Designing a nanobody against an Acinetobacter Sel1 repeat protein

The binder covers a largely helical surface of a Sel1 repeat family protein from Acinetobacter, where hydrophobic side chains lie among amides and glutamates.

Target sequence, possibly a single domain: MAFAINDLDTGLKAYYQKNYKVAFDSFEKSAKAGYSFSQNEYGLLFAEGLGVEQDYYKAYAWISVAAETENDQAIKNLKNFTQIFNIQEMKKAKELANQYKTLYLK

Starting nanobody: QVQLQESGGGLVQAGGSLRLSCAASGNISSIRATGWYRQAPGKERELVASITRGGNTDYADSVKGRFTISRDNAKNTVYLQMNSLKPEDTAVYYCAASRNVLFGPGGFLEFRVTYWGQGTQVTVSS

Modelled complex:
């Protein structure tokens, strides 16, 4: 089953149409397939609670995976989490991000 | 729900100082940033200073070098120290808190105000 490119395109179209549940489902497939653009966009859906319950830790973790493959937008987004988290929250977020890198970084 | 209670406003001569306090209660662990807004008669409400959960601060150009925002986490209170006050600083000052952020292009971060205090009057006489 070759979902990655079609799921990315479907996710983008749904996002522009503000169909966030469809965007969430589509970006999930392409993010897990290793596309850093989708990993960043999937993380942002968690950060803003679009199509999913808001979760800043999952947002940080997915954006961290995208940043590891030098996605410029993800690198910029990741730096802004120092404003959102206190010290203890940042430690928790980094622990989750390490788990995601093990699972999803290829 | 979050409740914000301002205090410390009043009447002061130009060149003087005031310290505003904003005590937060309720579901305060959800707050990502706290700030001070002000509204002068006949004008729109404007951001004066903000402090994020991570400790980053920002100031309006008109108050830089004169105002300082700080936070006491043990008291769940944010302060605005206002020095070298000018008549132009006369306004109702509102504490505001944000639970949510918007990520924009290029990593821009915008905090959306979720909760407002009732406001405290600051009057600076010449």
């Amino acid at each position: 089953m070759a979902f990655a490119i079609n799921d990315l395109d479907t996710g983008l179209k749904a996002y522009y149409q503000k169909n966030y549940k469809v965007a969430f489902d589509s970006f999930e497939k392409s993010a897990k397939a290793g596309y850093s653009f989708s990993q960043n966009e999937y993380g942002l859906l968690f950060a803003e609670g679009l199509g999913v319950e808001q979760d800043y830790y999952k947002a940080y973790a997915w954006i961290s995976v995208a940043a590891e493959t030098e996605n410029d937008q993800a690198i910029k987004n990741l730096k802004n989490f120092t404003q959102i988290f206190n010290i203890q929250e940042m430690k928790k977020a980094k622990e989750l991000a390490n788990q995601y890198k093990t699972l999803y970084l290829k | 729900q979050v409740q914000l209670q301002e205090s410390g406003g009043g009447l002061v001569q130009a060149g003087g100082s005031l310290r505003l306090s904003c005590a937060a209660s309720g579901n305060i662990s959800s707050i990502r940033a706290t700030g001070w807004y002000r509204q002068a008669p006949g004008k729109e409400r404007e951001l004066v200073a903000s402090i994020t959960r991570g400790g980053n601060t920002d100031y309006a150009d008109s108050v830089k070098g004169r105002f300082t925002i700080s936070r006491d986490n043990a008291k769940n209170t944010v302060y605005l120290q206002m020095n070298s006050l000018k008549p132009e600083d006369t306004a109702v000052y509102y504490c505001a808190a944000s639970r949510n952020v918007l990520f924009g292009p290029g990593g821009f971060l915008e905090f959306r105000v979720t909760y407002w205090g009732q406001g405290t009057q600051v009057t600076v006489s010449s």

Residues are numbered sequentially along each chain, not by an antibody scheme. All structures and binding effects here come from computation rather than experiment.

At the start, the nanobody's CDR3 loop spans a patch that includes target Leu44, Tyr56, Asn80, Phe81 and Ile84. CDR2 lies along target Gln83, and arginines from CDR1 and CDR2 reach target Glu89. Each round mutates the current lead, the best design so far, and is compared with it.

Round 1. N56S/F103H is far inferior by the score. In the current lead, CDR2 Asn56 rests against target Gln83, while CDR3 Phe103 nestles among target Leu44, Ala47, Asn77 and Phe81. The model cannot place the variant reliably. A smaller, more polar histidine plausibly suits this largely hydrophobic pocket poorly, though the two mutations are not separated.

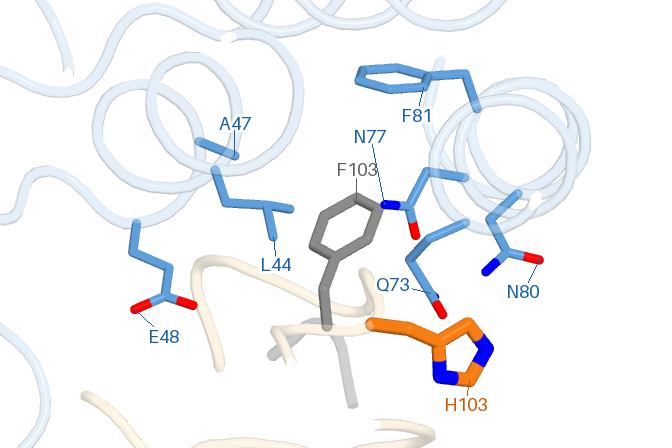
F103H, with the old side chain in gray, the new one in orange and target residues, including Leu44, Ala47 and Phe81, in blue. Here and below, any dashes link polar atoms that lie close in one sampled model; some don't hold up in repeat predictions, and the text doesn't count them.

Round 2. T52I/V101A is much less likely to bind, by the model. CDR2 Thr52 hydrogen-bonds to the backbone of target Gln83, and CDR3 Val101 sits against target Tyr56 and Ile84. No dependable pose emerges. Isoleucine lacks the hydroxyl and alanine offers less hydrophobic surface, so either could be responsible.

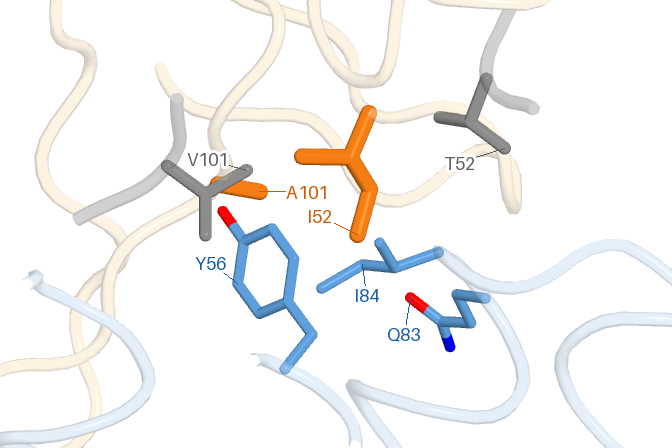
V101A and T52I with target Tyr56, Gln83 and Ile84.

Round 3. T52S/N100R is superior by the score and becomes the current lead. Ser52 keeps a hydroxyl and the bond to the backbone of target Gln83. In CDR3, Asn100's hydrogen bond to target Gln54 gives way to one from the longer Arg100 to the backbone of target Glu48. Binder Phe103 also gains contact with target Asn80. Neither mutation can be credited alone.

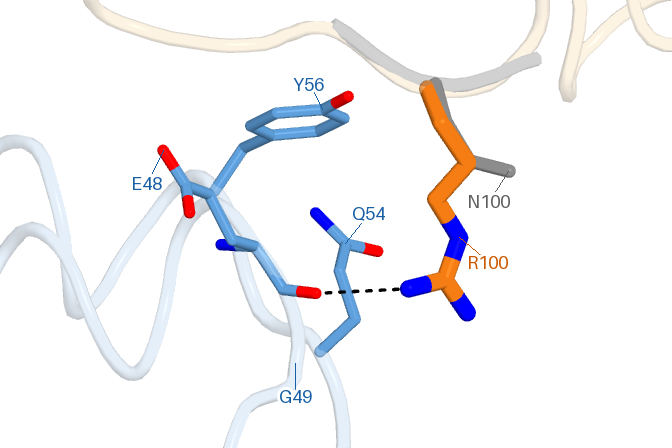
N100R with target Glu48, Gln54 and Tyr56.

Round 4. V101P alone makes binding much less likely, by the model. Valine's fit against target Tyr56 and Ile84 is replaced by no trustworthy pose. Proline restricts the backbone and has no amide hydrogen, so it may distort this part of CDR3.

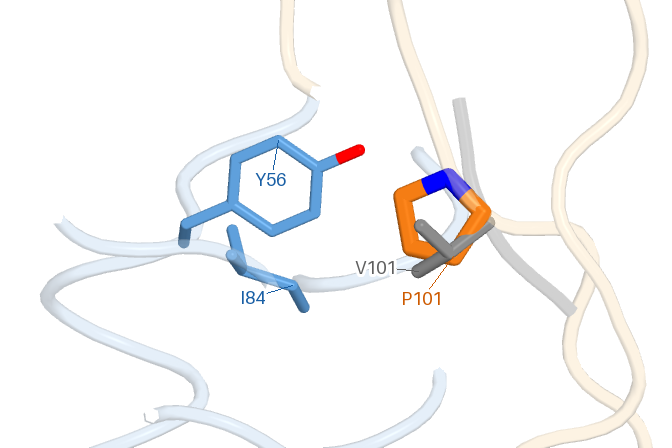
V101P with target Tyr56 and Ile84.

Round 5. By the score, R53N/G104N is far inferior. CDR2 Arg53 forms a salt bridge with target Glu89. Asn53 hydrogen-bonds to that glutamate and to the backbone of target Ile84, but carries no charge. In CDR3, Gly104 grazes target Gln73 and Asn77, whereas Asn104 makes no lasting contact. Binder Gly106 also loses its bond to Gln73, and Arg32 its packing on Ile84. Lost charge and an altered loop may both contribute.

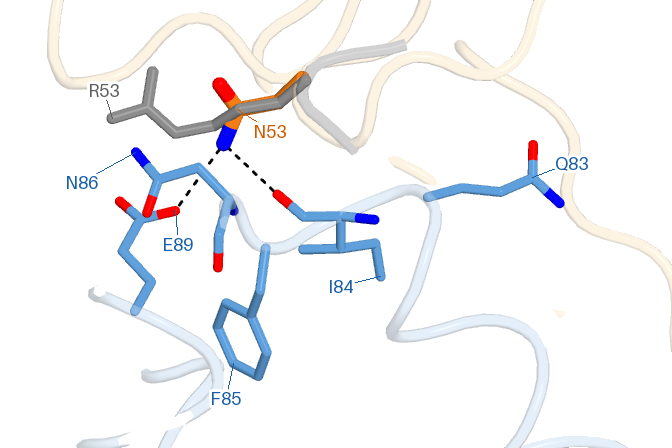
R53N with target Gln83, Ile84 and Glu89.

Round 6. N56D/G107S is less likely to bind, by the model. Asp56 still touches target Gln83 but lacks the hydrogen bond that Asn56 makes in the current lead. CDR3 Gly107 bonds through its backbone to target Asn80, whereas Ser107 only brushes Lys76 and Asn80. Losing these two bonds could explain the decline.

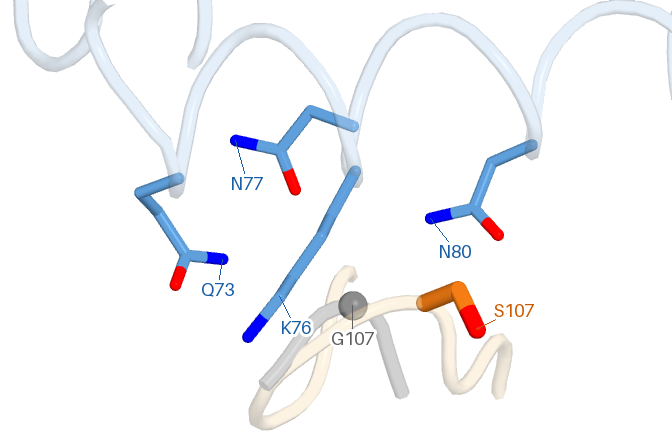
G107S with target Lys76 and Asn80.

Round 7. S29P/F103L proves far inferior by the score. CDR1 Ser29 hardly meets target Glu89, but Phe103 contacts six target residues, including Leu44, Phe81 and Ile84. The variant has no reliable pose. Leucine may be unable to fill the space of a flat aromatic ring, although proline could also disturb CDR1.

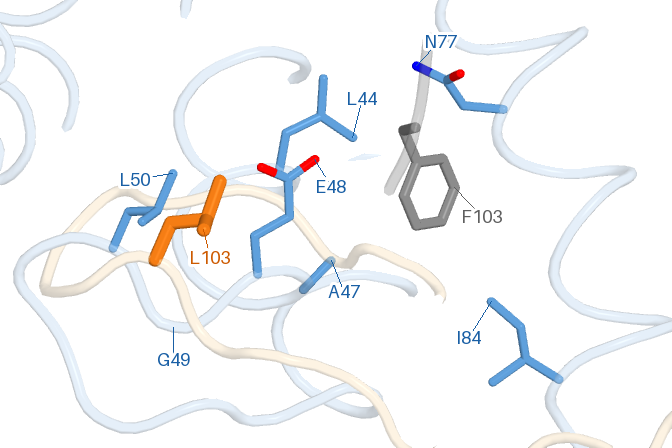
F103L, overlaid on the earlier design's pose, with target Leu44, Ala47 and Ile84.

Round 8. With V101I alone, binding is much less likely, by the model. Ile101 touches target Ile84 and makes a backbone hydrogen bond to Tyr56, but loses valine's packing against that ring. Binder Gly106 loses its bond to target Gln73, and Leu109 its contact with Ile84. One extra methylene appears enough to shift the loop.

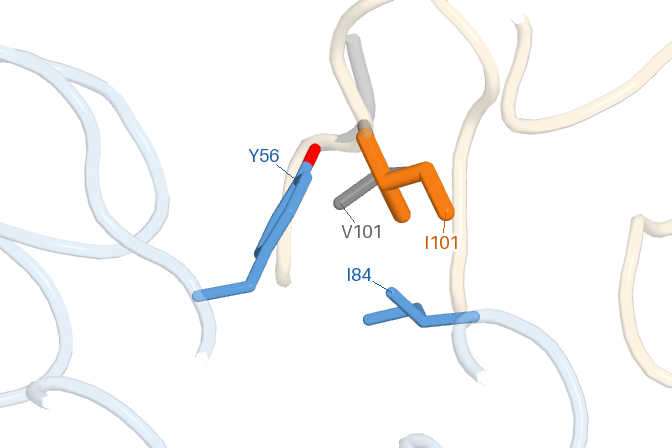
V101I with target Tyr56 and Ile84.

Round 9. R53M/G106L is inferior by the score. Met53 lies against target Ile84, Phe85 and Asn86, giving up arginine's salt bridge to Glu89 and its backbone bond to Gln83. In CDR3, Leu106 only skims target Gln73 and Lys76, without glycine's backbone bond to Gln73. The new packing apparently does not repay the lost polar contacts.

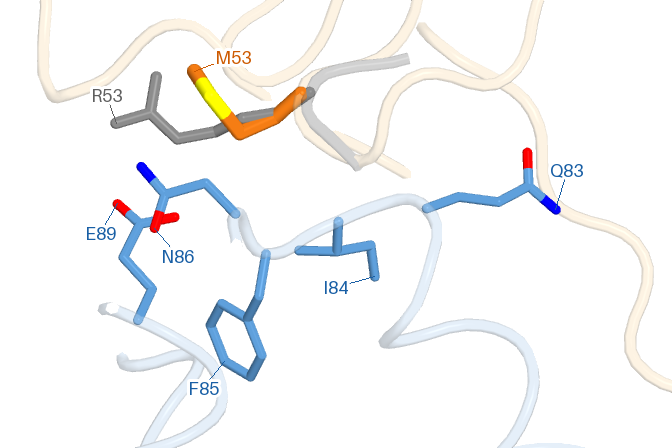
R53M with target Ile84, Phe85, Asn86 and Glu89.

Round 10. The model makes R53K/F111N much less likely to bind. Arg53 pairs with target Glu89, while CDR3 Phe111 scarcely reaches Gln83, and the variant cannot be placed with confidence. Lysine keeps the charge, so arginine's reach and shape may matter, or Phe111 may support its own loop.

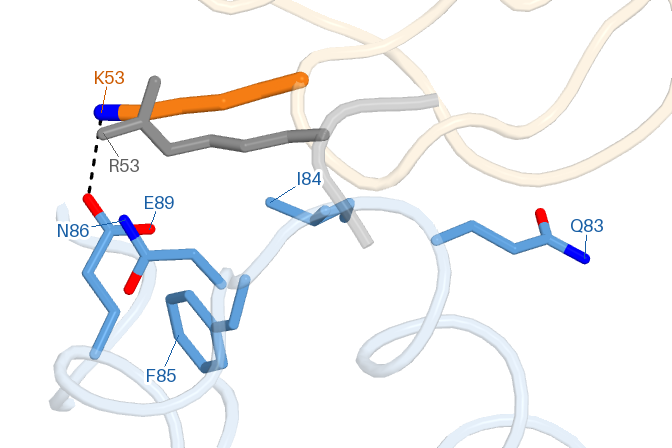
R53K with target Gln83 and Glu89.

Round 11. V101I/L109D is far inferior by the score. It combines the isoleucine from round 8 with a change at CDR3 Leu109, which covers target Asn80, Gln83 and Ile84. No convincing pose results. Burying aspartate against Ile84 should be costly, but V101I already does great harm alone.

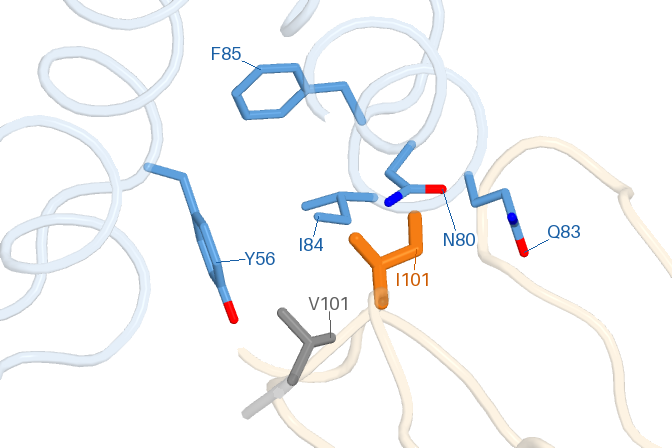
V101I, overlaid on the earlier design's pose, with target Tyr56 and Ile84.

Round 12. Binding is much less likely for R32L/F108G, by the model. CDR1 Arg32 packs against target Tyr56 and Ile84, bonds to the Ile84 backbone and forms a salt bridge with Glu89. Leu32 retains only the Ile84 packing. CDR3 Phe108 just grazes target Asn80, and Gly108 has no stable contact. Despite new contacts from binder Arg53 and Leu102, backbone bonds from Arg99 and Phe103 disappear, suggesting wider rearrangement.

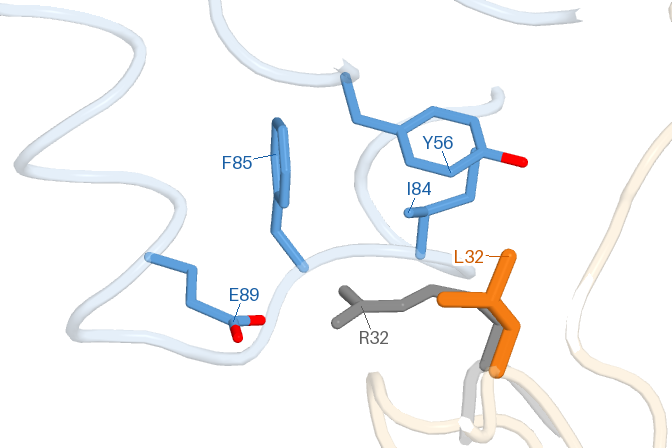
R32L with target Tyr56, Ile84 and Glu89.

Round 13. G54K on its own is far inferior by the score. CDR2 Gly54 makes a backbone-to-backbone hydrogen bond with target Gln83, and the lysine variant has no reliable pose. So close an approach may leave no room for a long side chain, or the turn may need glycine's flexibility.

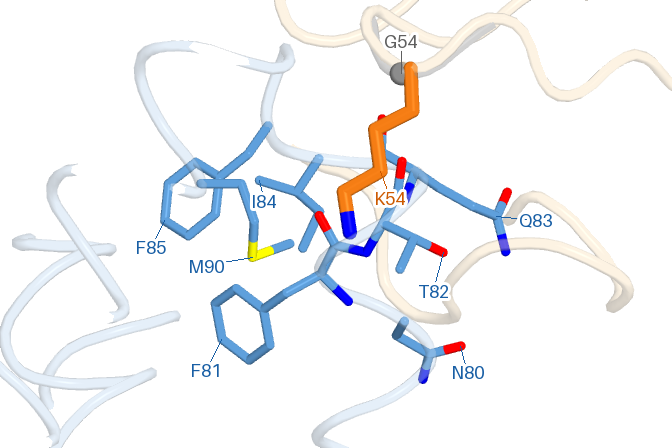
G54K, overlaid on the earlier design's pose, with target Thr82, Gln83 and Ile84.

Round 14. L102R/G107S is much less likely to bind, by the model. CDR3 Leu102 lightly touches target Glu48, and Gly107 bonds to Asn80. Although arginine might seem a natural partner for that glutamate, the model finds no dependable pose. G107S also features in round 6's decline, so arginine cannot be singled out.

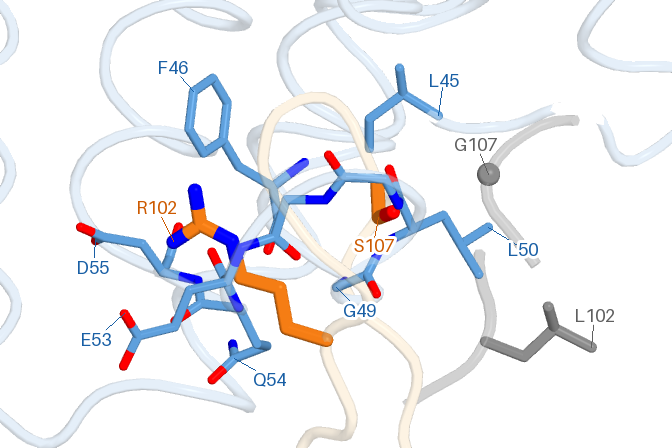
L102R and G107S, overlaid on the earlier design's pose, with target Gly49, Leu50 and Gln54.

Round 15. S29D is superior by the score and is carried forward as the current lead. At this CDR1 position, serine and aspartate alike make only glancing contact with target Glu89. The gain belongs to this mutation, but the contacts do not explain it.

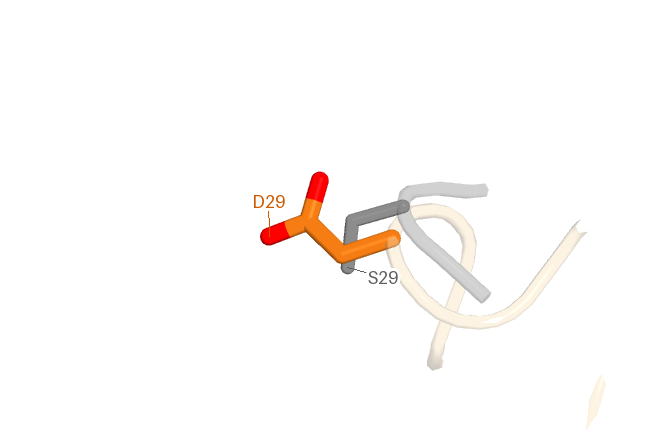
S29D, with no target residue near enough to be drawn.

Round 16. By the score, S52A/N56L is far inferior. Both CDR2 positions still touch target Gln83, and Leu56 adds a backbone bond to it, but Ala52 loses serine's hydrogen bond. Binder Arg53 and Phe111 gain contact with target Ile84, while Phe103 loses its contacts with Glu48, Asn80 and Ile84. As in round 2, the missing hydroxyl is a plausible contributor.

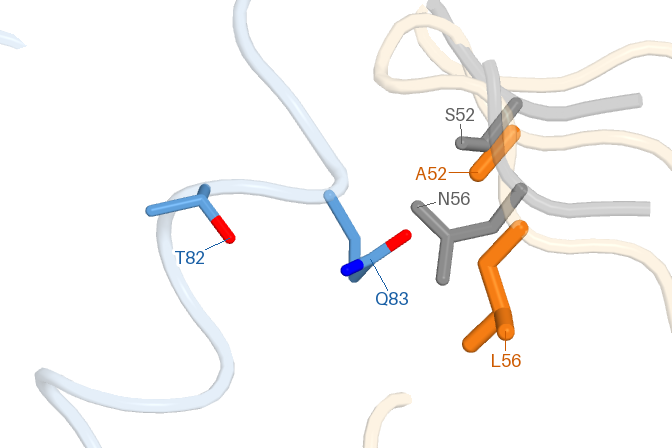
N56L and S52A with target Thr82 and Gln83.

Round 17. R53L/G107D leaves binding much less likely, by the model. Leu53 keeps the backbone bond to target Gln83 and lies against Ile84, Phe85 and Asn86, but cannot form the Glu89 salt bridge. Asp107 preserves glycine's bond to target Asn80, although binder Phe103 loses contact there. Again, hydrophobic packing seems a poor exchange for the charge pair.

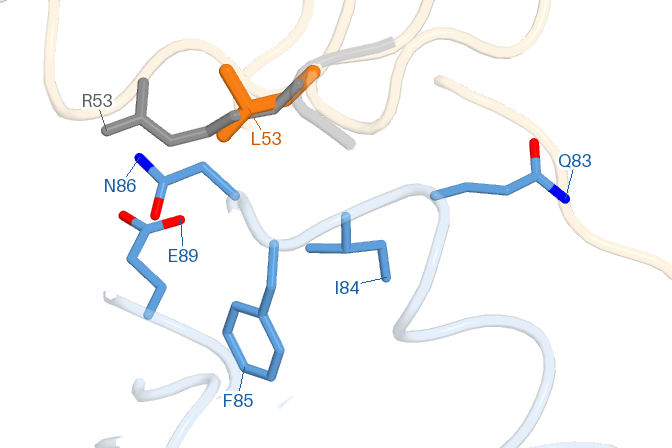
R53L with target Ile84, Phe85, Asn86 and Glu89.

Round 18. N56S/V113Y is more likely to bind, by the model, and becomes the current lead. Ser56 rests against target Gln83 as asparagine does, and neither valine nor tyrosine at CDR3 position 113 steadily touches the target. The contacts leave the gain unexplained. Serine's acceptability here does point to F103H as the likelier problem in round 1.

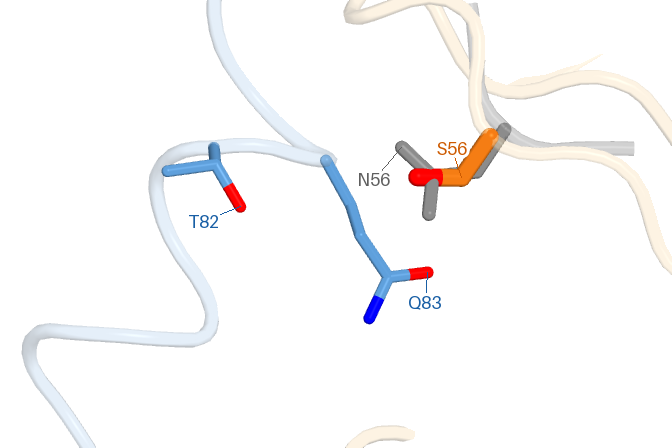
N56S with target Thr82 and Gln83.

Round 19. S56N/V101I is far inferior by the score. The restored Asn56 still touches target Gln83. Ile101 packs against target Tyr56 and Ile84 but loses valine's backbone bond to Tyr56. Binder Phe103 and Leu109 lose contact with Ile84 as Phe111 gains it. Given round 8, isoleucine is the likelier cause.

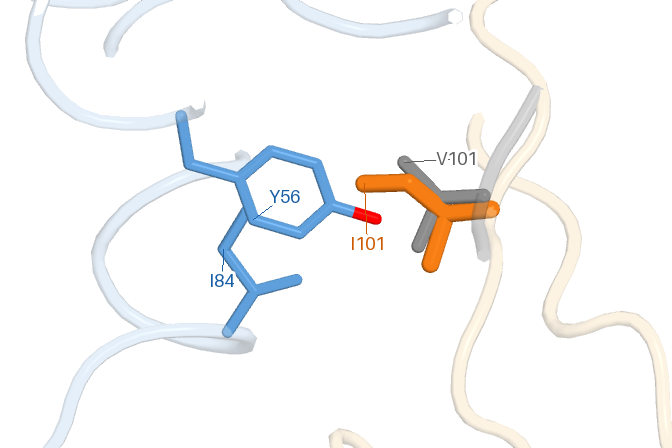
V101I with target Tyr56 and Ile84.

The best design overall is that of round 18, carrying S29D/T52S/N56S/N100R/V113Y. It is far superior to the start by the score, and its interface is predicted with confidence.

Final nanobody: QVQLQESGGGLVQAGGSLRLSCAASGNIDSIRATGWYRQAPGKERELVASISRGGSTDYADSVKGRFTISRDNAKNTVYLQMNSLKPEDTAVYYCAASRRVLFGPGGFLEFRYTYWGQGTQVTVSS

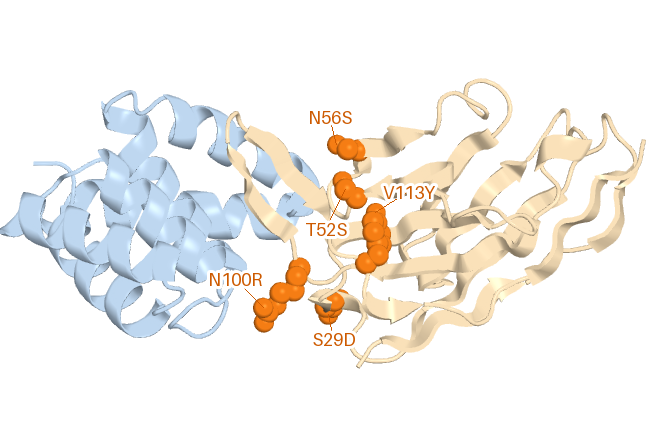
The final complex, with the target in pale blue, the binder in pale orange and side chains that differ from the start as orange spheres.

What does this target want? The predictions favor a closely fitted hydrophobic center in CDR3: Phe103 in the pocket formed by target Leu44, Ala47 and Phe81, Val101 against target Tyr56 and Ile84, and Leu109 over Ile84. Around it, they favor binder Arg32 and Arg53 paired with target Glu89, Arg100 reaching the Glu48 backbone, and a small hydroxyl side chain at binder position 52 beside Gln83. Binder glycines 54, 104, 106 and 107 bring the backbone close to target Gln83, Gln73 and Asn80. Asp29, Ser56 and Tyr113 belong to the favored design without a clear contact explanation.

The clearest changes to avoid, by the model, are isoleucine or proline at binder position 101 and lysine at 54, each tested alone. Paired mutations also argue, less directly, against replacing Phe103 or the arginines at 32 and 53, removing the hydroxyl at 52, charging position 109, or adding side chains to those CDR3 glycines.